Mutating a minibinder against a putative Fis-like DNA-binding protein

The surface this binder covered on its target, a putative Fis-like DNA-binding protein from Gammaproteobacteria, was mostly helical. It combined a patch of aliphatic side chains with charged residues, neighboring tyrosines and a basic loop near the N-terminus. Every structure and every effect on binding described here was computed rather than measured.

Target sequence: MIAQRRIKSHIPLRESVKTALNEISLQLDGKYPPNLYRLVLSEVERPLFEKVLEYTNGNQSKASEILGITRSTLKKKLDYYDIDAKSIG

Starting binder, 92 residues: SEADVLPLTEEEIEELIKVMEDALKEAKKSDESPEYKKNNRKAIKEMIKYLKDKEIKKSPKDVIEKAKELGKKYNNTDVTVRMILALKLPLN

Co-folded model of the target and the binder:
């Protein structure tokens, strides 16, 4: 939504990630937080899990199959993100 | 760039607020030290207050500068990185 104000649908995800990391480096003089991996990954994982759970009406077993991860791994990630699968279905 | 100085719409600001609210939830689950997490939550809460202030018009540049200010205030750059990601990484 926010990035669409620039050039809608024309910037590949991999380029957007590089652009964001370049901006982070510029703004922080290379002083990244210790959890940069987690911060960047959460921007993808959170919407991915929410959308797949929407498709499966909150069914975590089906969602884990689609995502290609174990149900226990999915449960841990949903807990980390505080995503309530029951409220999505 | 020139888009960096154009005011954000109300919808865009609401998306940034949601990013900060989600960050509060994630901060509770982080493996970071209690002091890091406390400072992170303080910075996030002040960022939310800034974003909700309708008397202040906010461009992407203004948002990044405020986030940098809060990062220095609380010695915690998490808010700054999250705002840059939200503004530059179009996944929502």
């Amino acid at each position: 939504m926010i990035a669409q104000r620039r050039i809608k649908s024309h910037i590949p995800l991999r380029e957007s990630v590089k652009t964001a990391l370049n901006e982070i480096s510029l703004q922080l003089d290379g002083k990244y937080p210790p959890n940069l991996y987690r911060l960047v990954l959460s921007e993808v994982e959170r919407p991915l899990f929410e959308k797949v759970l929407e498709y499966t009406n909150g069914n975590q077993s089906k969602a884990s199959e689609i995502l290609g991860i174990t149900r226990s791994t999915l449960k841990k990630k949903l807990d980390y993100y505080d995503i309530d699968a029951k409220s999505i279905g | 760039s020139e888009a960096d100085v154009l005011p954000l719409t109300e919808e865009e600001i609401e998306e940034l607020i949601k990013v900060m609210e989600d960050a509060l939830k994630e901060a509770k689950k982080s493996d970071e030290s209690p002091e890091y997490k406390k400072n992170n939550r303080k910075a996030i809460k002040e960022m939310i207050k800034y974003l909700k202030d309708k008397e202040i018009k906010k461009s992407p540049k203004d948002v990044i500068e405020k986030a940098k200010e809060l990062g220095k205030k609380y010695n915690n750059t998490d808010v700054t990185v999250r705002m840059i990601l939200a503004l530059k990484l179009p996944l929502n």

At the start, binder helix 4 laid V81, I84 and L85 across the patch formed by target I24, L39 and V40, while binder helix 1 met target R46 and the stretch from D79 to D82. Each mutant was built on the best design so far, the incumbent, and compared with it. Mutations always refer to the binder, and were discarded unless I say they were kept.

The first mutant combined E26D, I84V and K88G. E26 had paired with target R46 and leaned on Y80 and Y81, I84 had touched target E23, I24 and Q27, and K88 had lain against target A20 and E23. These mutations rendered the binder far less potent in the prediction. No reliable pose emerged, so contacts could not explain the loss, though trimming helix 4 side chains and adding a flexible glycine may have contributed.

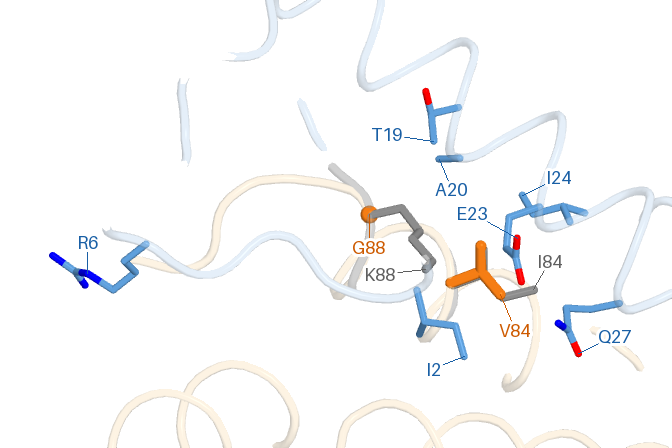
I84V and K88G, with old side chains in gray, new ones in orange, and target residues including A20, E23, I24 and Q27 in blue. Here and below, any dashes link polar atoms that lie close in one sampled model; only those that persist from model to model count as bonds in the text.

Next came A3E, K25R and Y36H. A3 had grazed target R6, K25 had rested on target D82, and Y36 in helix 2 on target P34. Predicted affinity improved, and all three mutations were kept. E3 lay against target R6 and made a backbone hydrogen bond to R5, R25 formed a salt bridge with target D82 despite sitting near R46, and H36 only brushed target N35. Better charge pairing was a plausible reason, but no mutation could be credited alone.

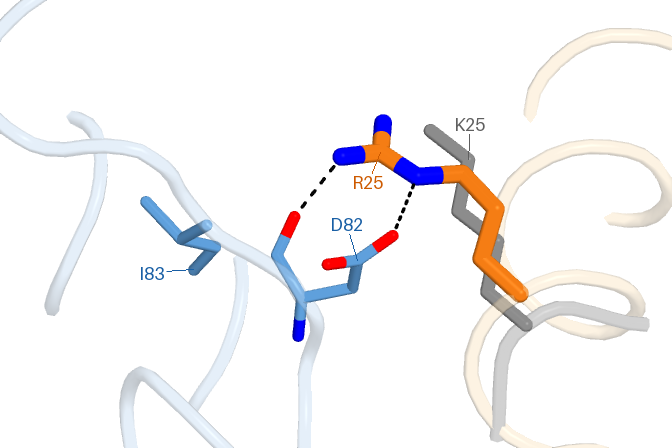
K25R beside target D82 and I83.

P90M replaced a proline near the end of helix 4 that had touched target L13 and S16. The modelled interface was plausibly more stable, and M90 joined the incumbent. The methionine itself only skimmed target K8, but binder L6 and P60 gained contacts with target R6. The benefit may have been indirect, with removal of the rigid proline letting the region settle differently against the target's loop.

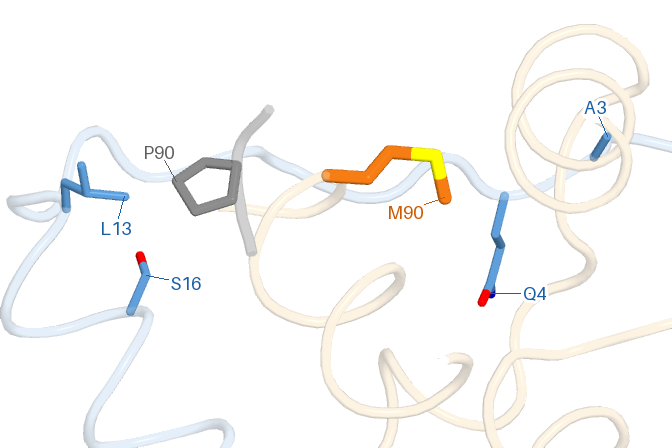
P90M with target A3, Q4, L13 and S16.

P7T changed a proline in the binder's N-terminal loop that had marginal contact with target R6. Predicted binding was on par with the incumbent's. Threonine was just as peripheral, which probably explained the tolerance.

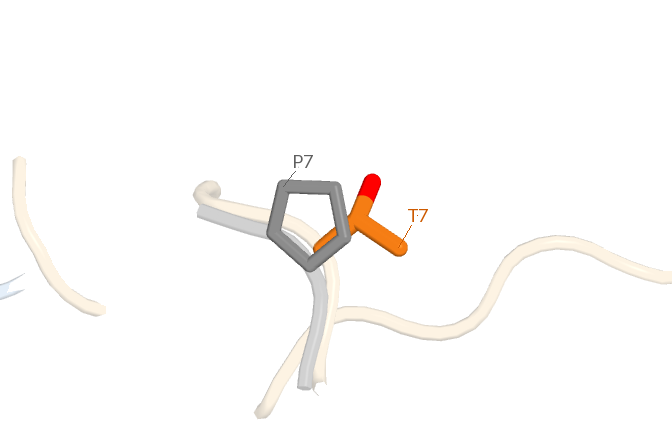
P7T, with no target residue close enough to be drawn.

Another mutant carried E26D, E65Q and T77L. E26 had engaged target R46, Y80 and Y81, E65 had grazed target Q27, and T77 had sat on target L28. The computed effect on binding was strongly negative. D26 kept the R46 salt bridge but left the tyrosines, Q65 had no lasting contact, and L77 stayed on L28. Binder K29 also lost its bridge to target D79. Disturbance along helix 1 seemed possible, although this mutant could not separate the three changes.

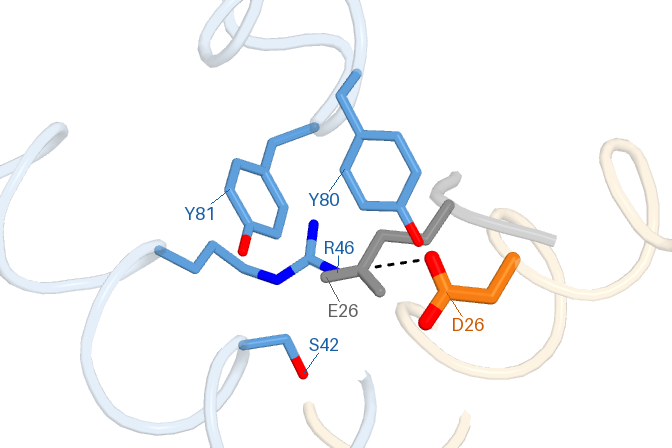
E26D with target S42, R46, Y80 and Y81.

E12Q, D78E and N92L were tried together. E12 had formed a salt bridge with target R6, D78 had hydrogen-bonded to target N35 and touched L39, and N92 had hydrogen-bonded to target S16 and touched I11. The combination rendered the binder much less potent, as modelled. Q12 and L92 made no steady contact, E78 kept only L39, and binder L6 let go of target R6. Losing polar partners at several sites probably added up.

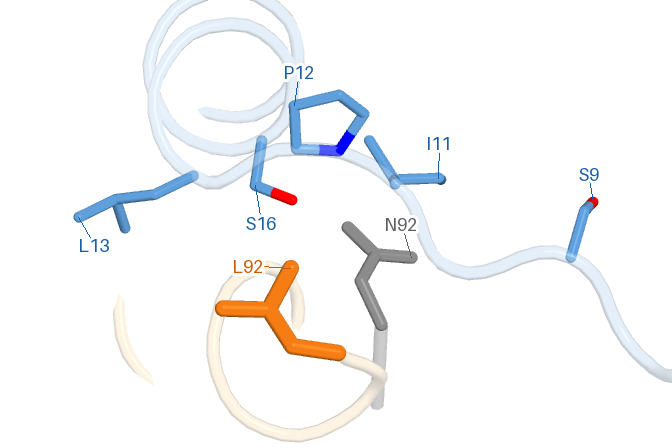
N92L with target S9, I11, P12, L13 and S16.

Then came E3A, A27V and M90L. E3 had held target R6 through packing and a backbone hydrogen bond, A27 in helix 1 had no regular partner on the target, and M90 had skimmed target K8. Predicted affinity declined from the incumbent's. All three positions kept much the same contacts, but binder E26 and K29 came away from target Y80, and K29 lost its bridge to D79. A beta-branched valine might have nudged helix 1, though that was not isolated.

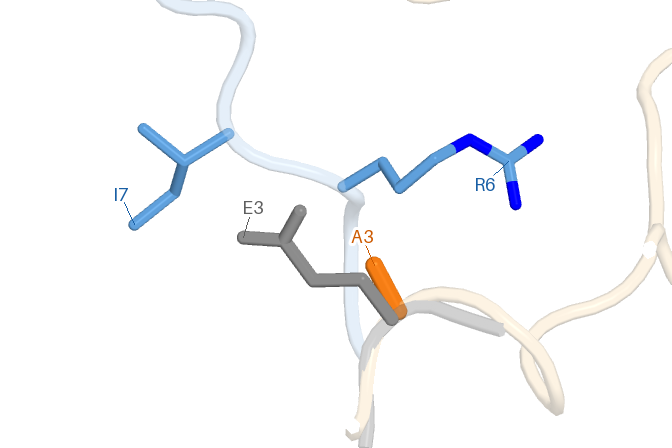
E3A beside target R6 and I7.

K29H altered a helix 1 lysine that had bridged to target D79 and D82 and leaned on Y80. The predicted interface was plausibly as stable as before. Histidine lay against D79 and Y80 and hydrogen-bonded to the D79 backbone, while binder K28 picked up a salt bridge to D82, which may have compensated.

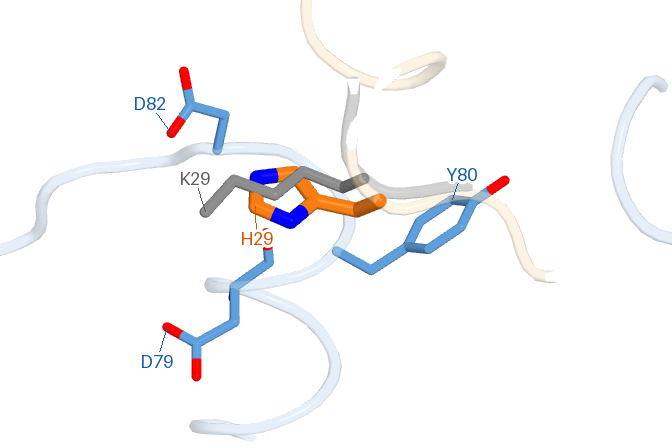
K29H with target D79, Y80 and D82.

L6E, I84L and L91F made up the next mutant. L6 had lain along target Q4, R5 and R6, I84 had covered target A20, E23, I24 and Q27, and L91 had touched target R6. Computed binding was far worse than the incumbent's. E6 retained just the backbone hydrogen bond to R6, L84 reached only I24 and Q27, and F91 stayed on R6. Thinner packing at binder position 6, 84 or both was a likely cause.

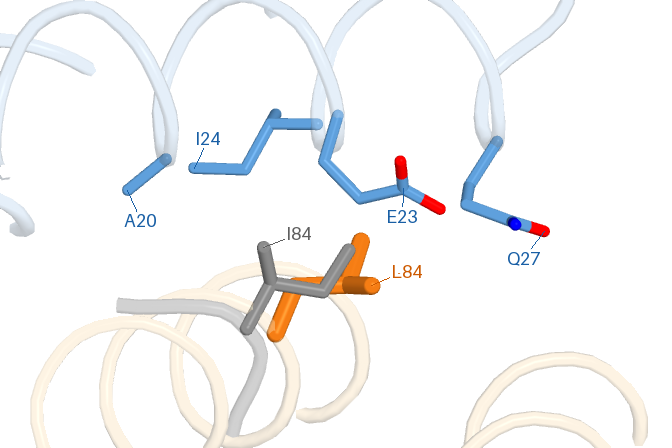
I84L with target A20, E23, I24 and Q27.

L6M changed only that leucine lying along target Q4, R5 and R6. Its predicted effect on binding was neutral. Methionine preserved both the packing and the backbone hydrogen bond, suggesting that another nonpolar side chain of similar size could do the same job.

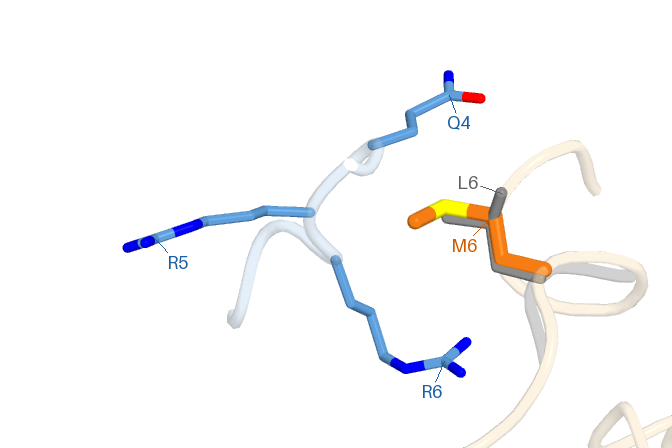
L6M beside target Q4, R5 and R6.

V81W replaced the helix 4 valine nestled among target I24, P33 and L39. It rendered the binder far less potent by prediction. The complex had no dependable pose to inspect, but tryptophan was probably too bulky for a site that accommodated valine.

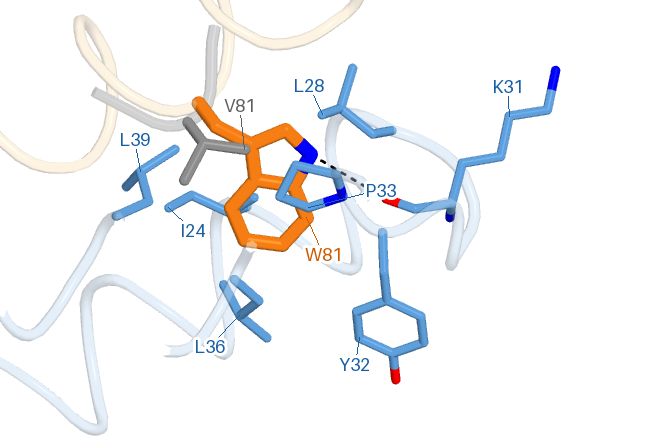
V81W among target residues including I24, L28, P33, L36 and L39.

E12W, K29L and D78M came as a set. E12 had paired with target R6, K29 with target D79 and D82, and D78 had met target N35 and L39. Expected affinity fell steeply from the incumbent's. W12 found no stable partner, L29 merely rested on D82, and M78 hardly reached L39. The binder's N-terminal loop lost contacts too. Nonpolar side chains could not replace the salt bridges and hydrogen bonding, a plausible collective cost.

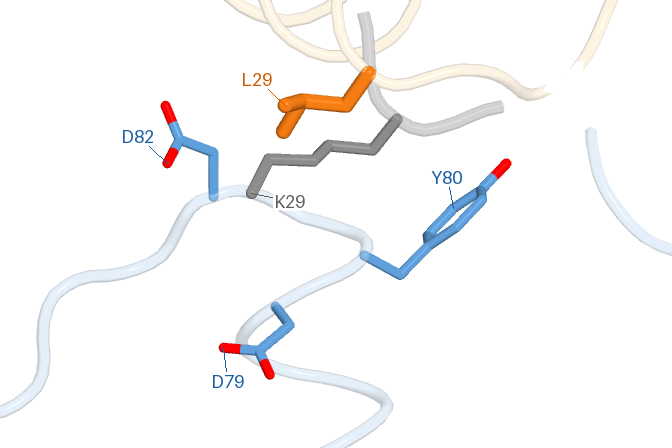
K29L with target D79, Y80 and D82.

E32D shortened a loop residue that had brushed target N35. The modelled interface was plausibly about as stable as before. D32 formed a salt bridge with target R38, but such pairs at an interface edge often earn little because water competes for both charges.

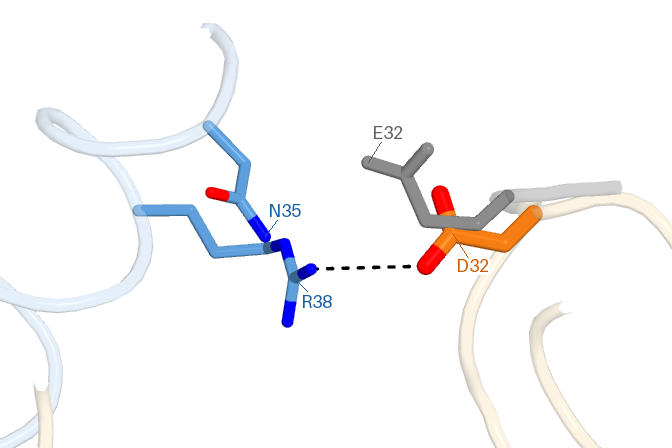
E32D with target N35 and R38.

E3F put an aromatic ring in place of the glutamate that had held target R6. Predicted binding was level with the incumbent's. F3 lay on target E23 instead, while binder D4 took up packing and a salt bridge with R6. The loop seemed flexible enough to exchange partners.

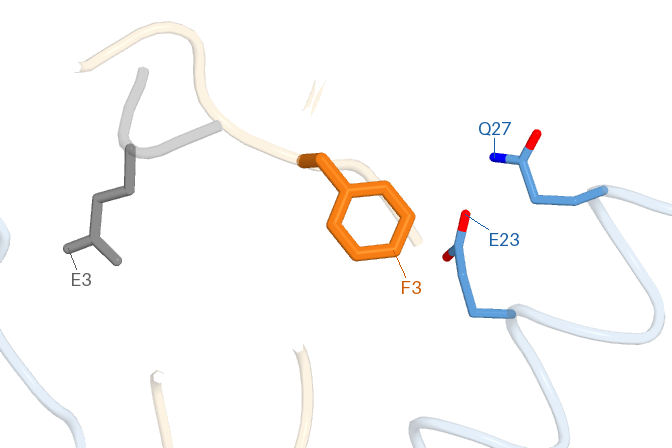
E3F with target E23 and Q27, the old binder laid onto the new pose.

E3L gave the same R6-contacting position an aliphatic side chain. The computed effect was neutral. L3 kept the backbone hydrogen bond to target R6 without the packing. Together with E3F, this suggested that a negative charge at position 3 was dispensable.

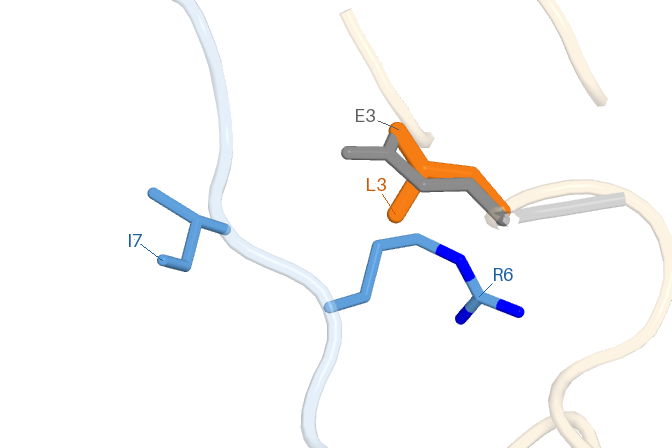
E3L beside target R6 and I7.

E26G removed the side chain that had paired with target R46 and leaned on Y80 and Y81. It left the binder neither more nor less potent in the prediction. G26 scarcely reached R46 and Y80, and binder D22 lost its bridge to R46, while binder R82 gained one to target E43. That gain may have offset the losses, or the glutamate may have contributed less than its contacts implied.

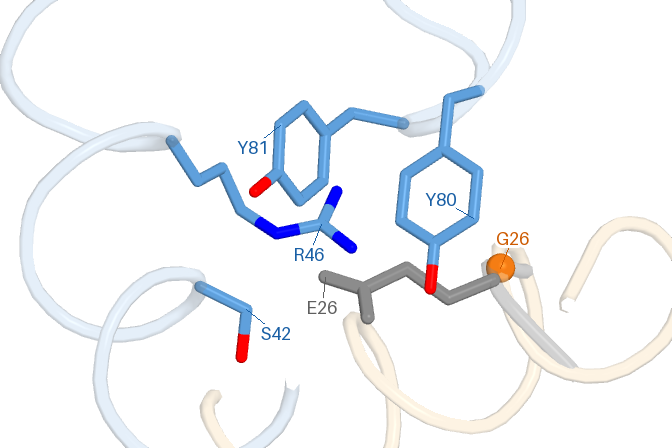
E26G with target S42, R46, Y80 and Y81.

E26D, by itself, shortened that glutamate against target R46, Y80 and Y81 by one methylene. Predicted affinity dropped far below the incumbent's. D26 only grazed Y80, and in helix 4, binder R82 lost its hydrogen bond to target S42 and binder I84 left target A20. Since glycine was tolerated, neither the missing glutamate contacts nor weaker helix propensity was a sufficient explanation. A carboxylate held closer to the backbone may have been poorly placed and shifted the pose. E26D could thus have accounted for much of the loss in both earlier mutants containing it.

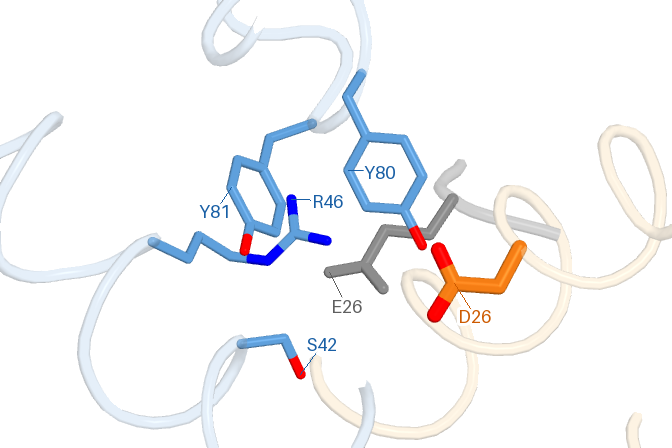
E26D alongside target S42, R46, Y80 and Y81.

E65K reversed the charge of a helix 3 residue that had grazed target Q27. The computed interface was plausibly as stable as the incumbent's. K65 made no persistent contact, consistent with a position outside the working interface.

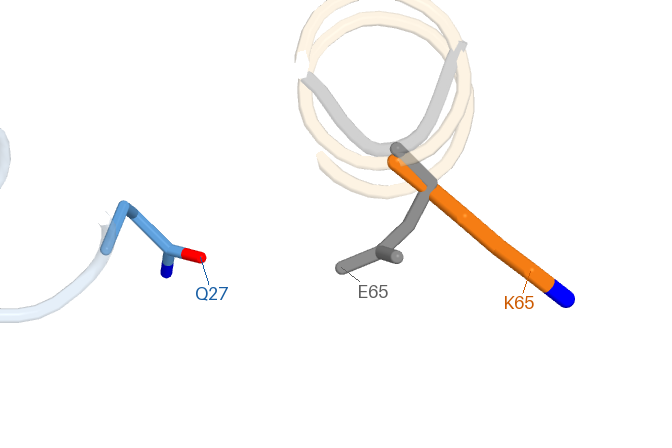
E65K near target Q27.

The best design overall carried A3E, K25R, Y36H and P90M. It was predicted to bind far better than the starting design, with a confidently modelled interface.

Final sequence: SEEDVLPLTEEEIEELIKVMEDALREAKKSDESPEHKKNNRKAIKEMIKYLKDKEIKKSPKDVIEKAKELGKKYNNTDVTVRMILALKLMLN

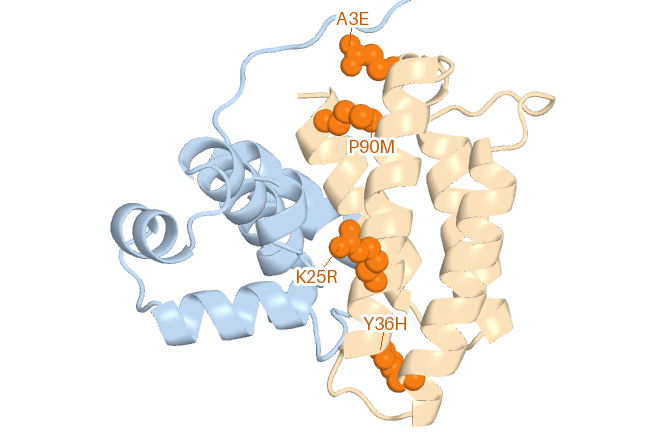
The whole final complex, with the target in pale blue, the binder in pale orange and the side chains that differ from the start as orange spheres.

For this target, the predictions favored a helix 4 with aliphatic V81, I84 and L85 on the patch around target I24, L39 and V40, flanked by binder D78 and R82 hydrogen-bonding to target N35 and S42. On helix 1, the favored design set acidic D22 and E26 against target R46, and basic R25 and K29 against the target's D79 to D82 stretch, although glycine at 26 or histidine at 29 served about equally. Near the target's basic loop, the predictions favored methionine over proline at binder position 90 and accepted leucine or methionine at 6, with E12 pairing with target R6. Binder positions 3, 7, 32 and 65 tolerated the single mutations tried.

The changes most clearly disfavored were tryptophan at 81 and aspartate at 26. On weaker evidence, from combined mutations only, the predictions also argued against giving up the polar contacts of binder positions 12, 78 and 92, or thinning the packing at 6 and 84.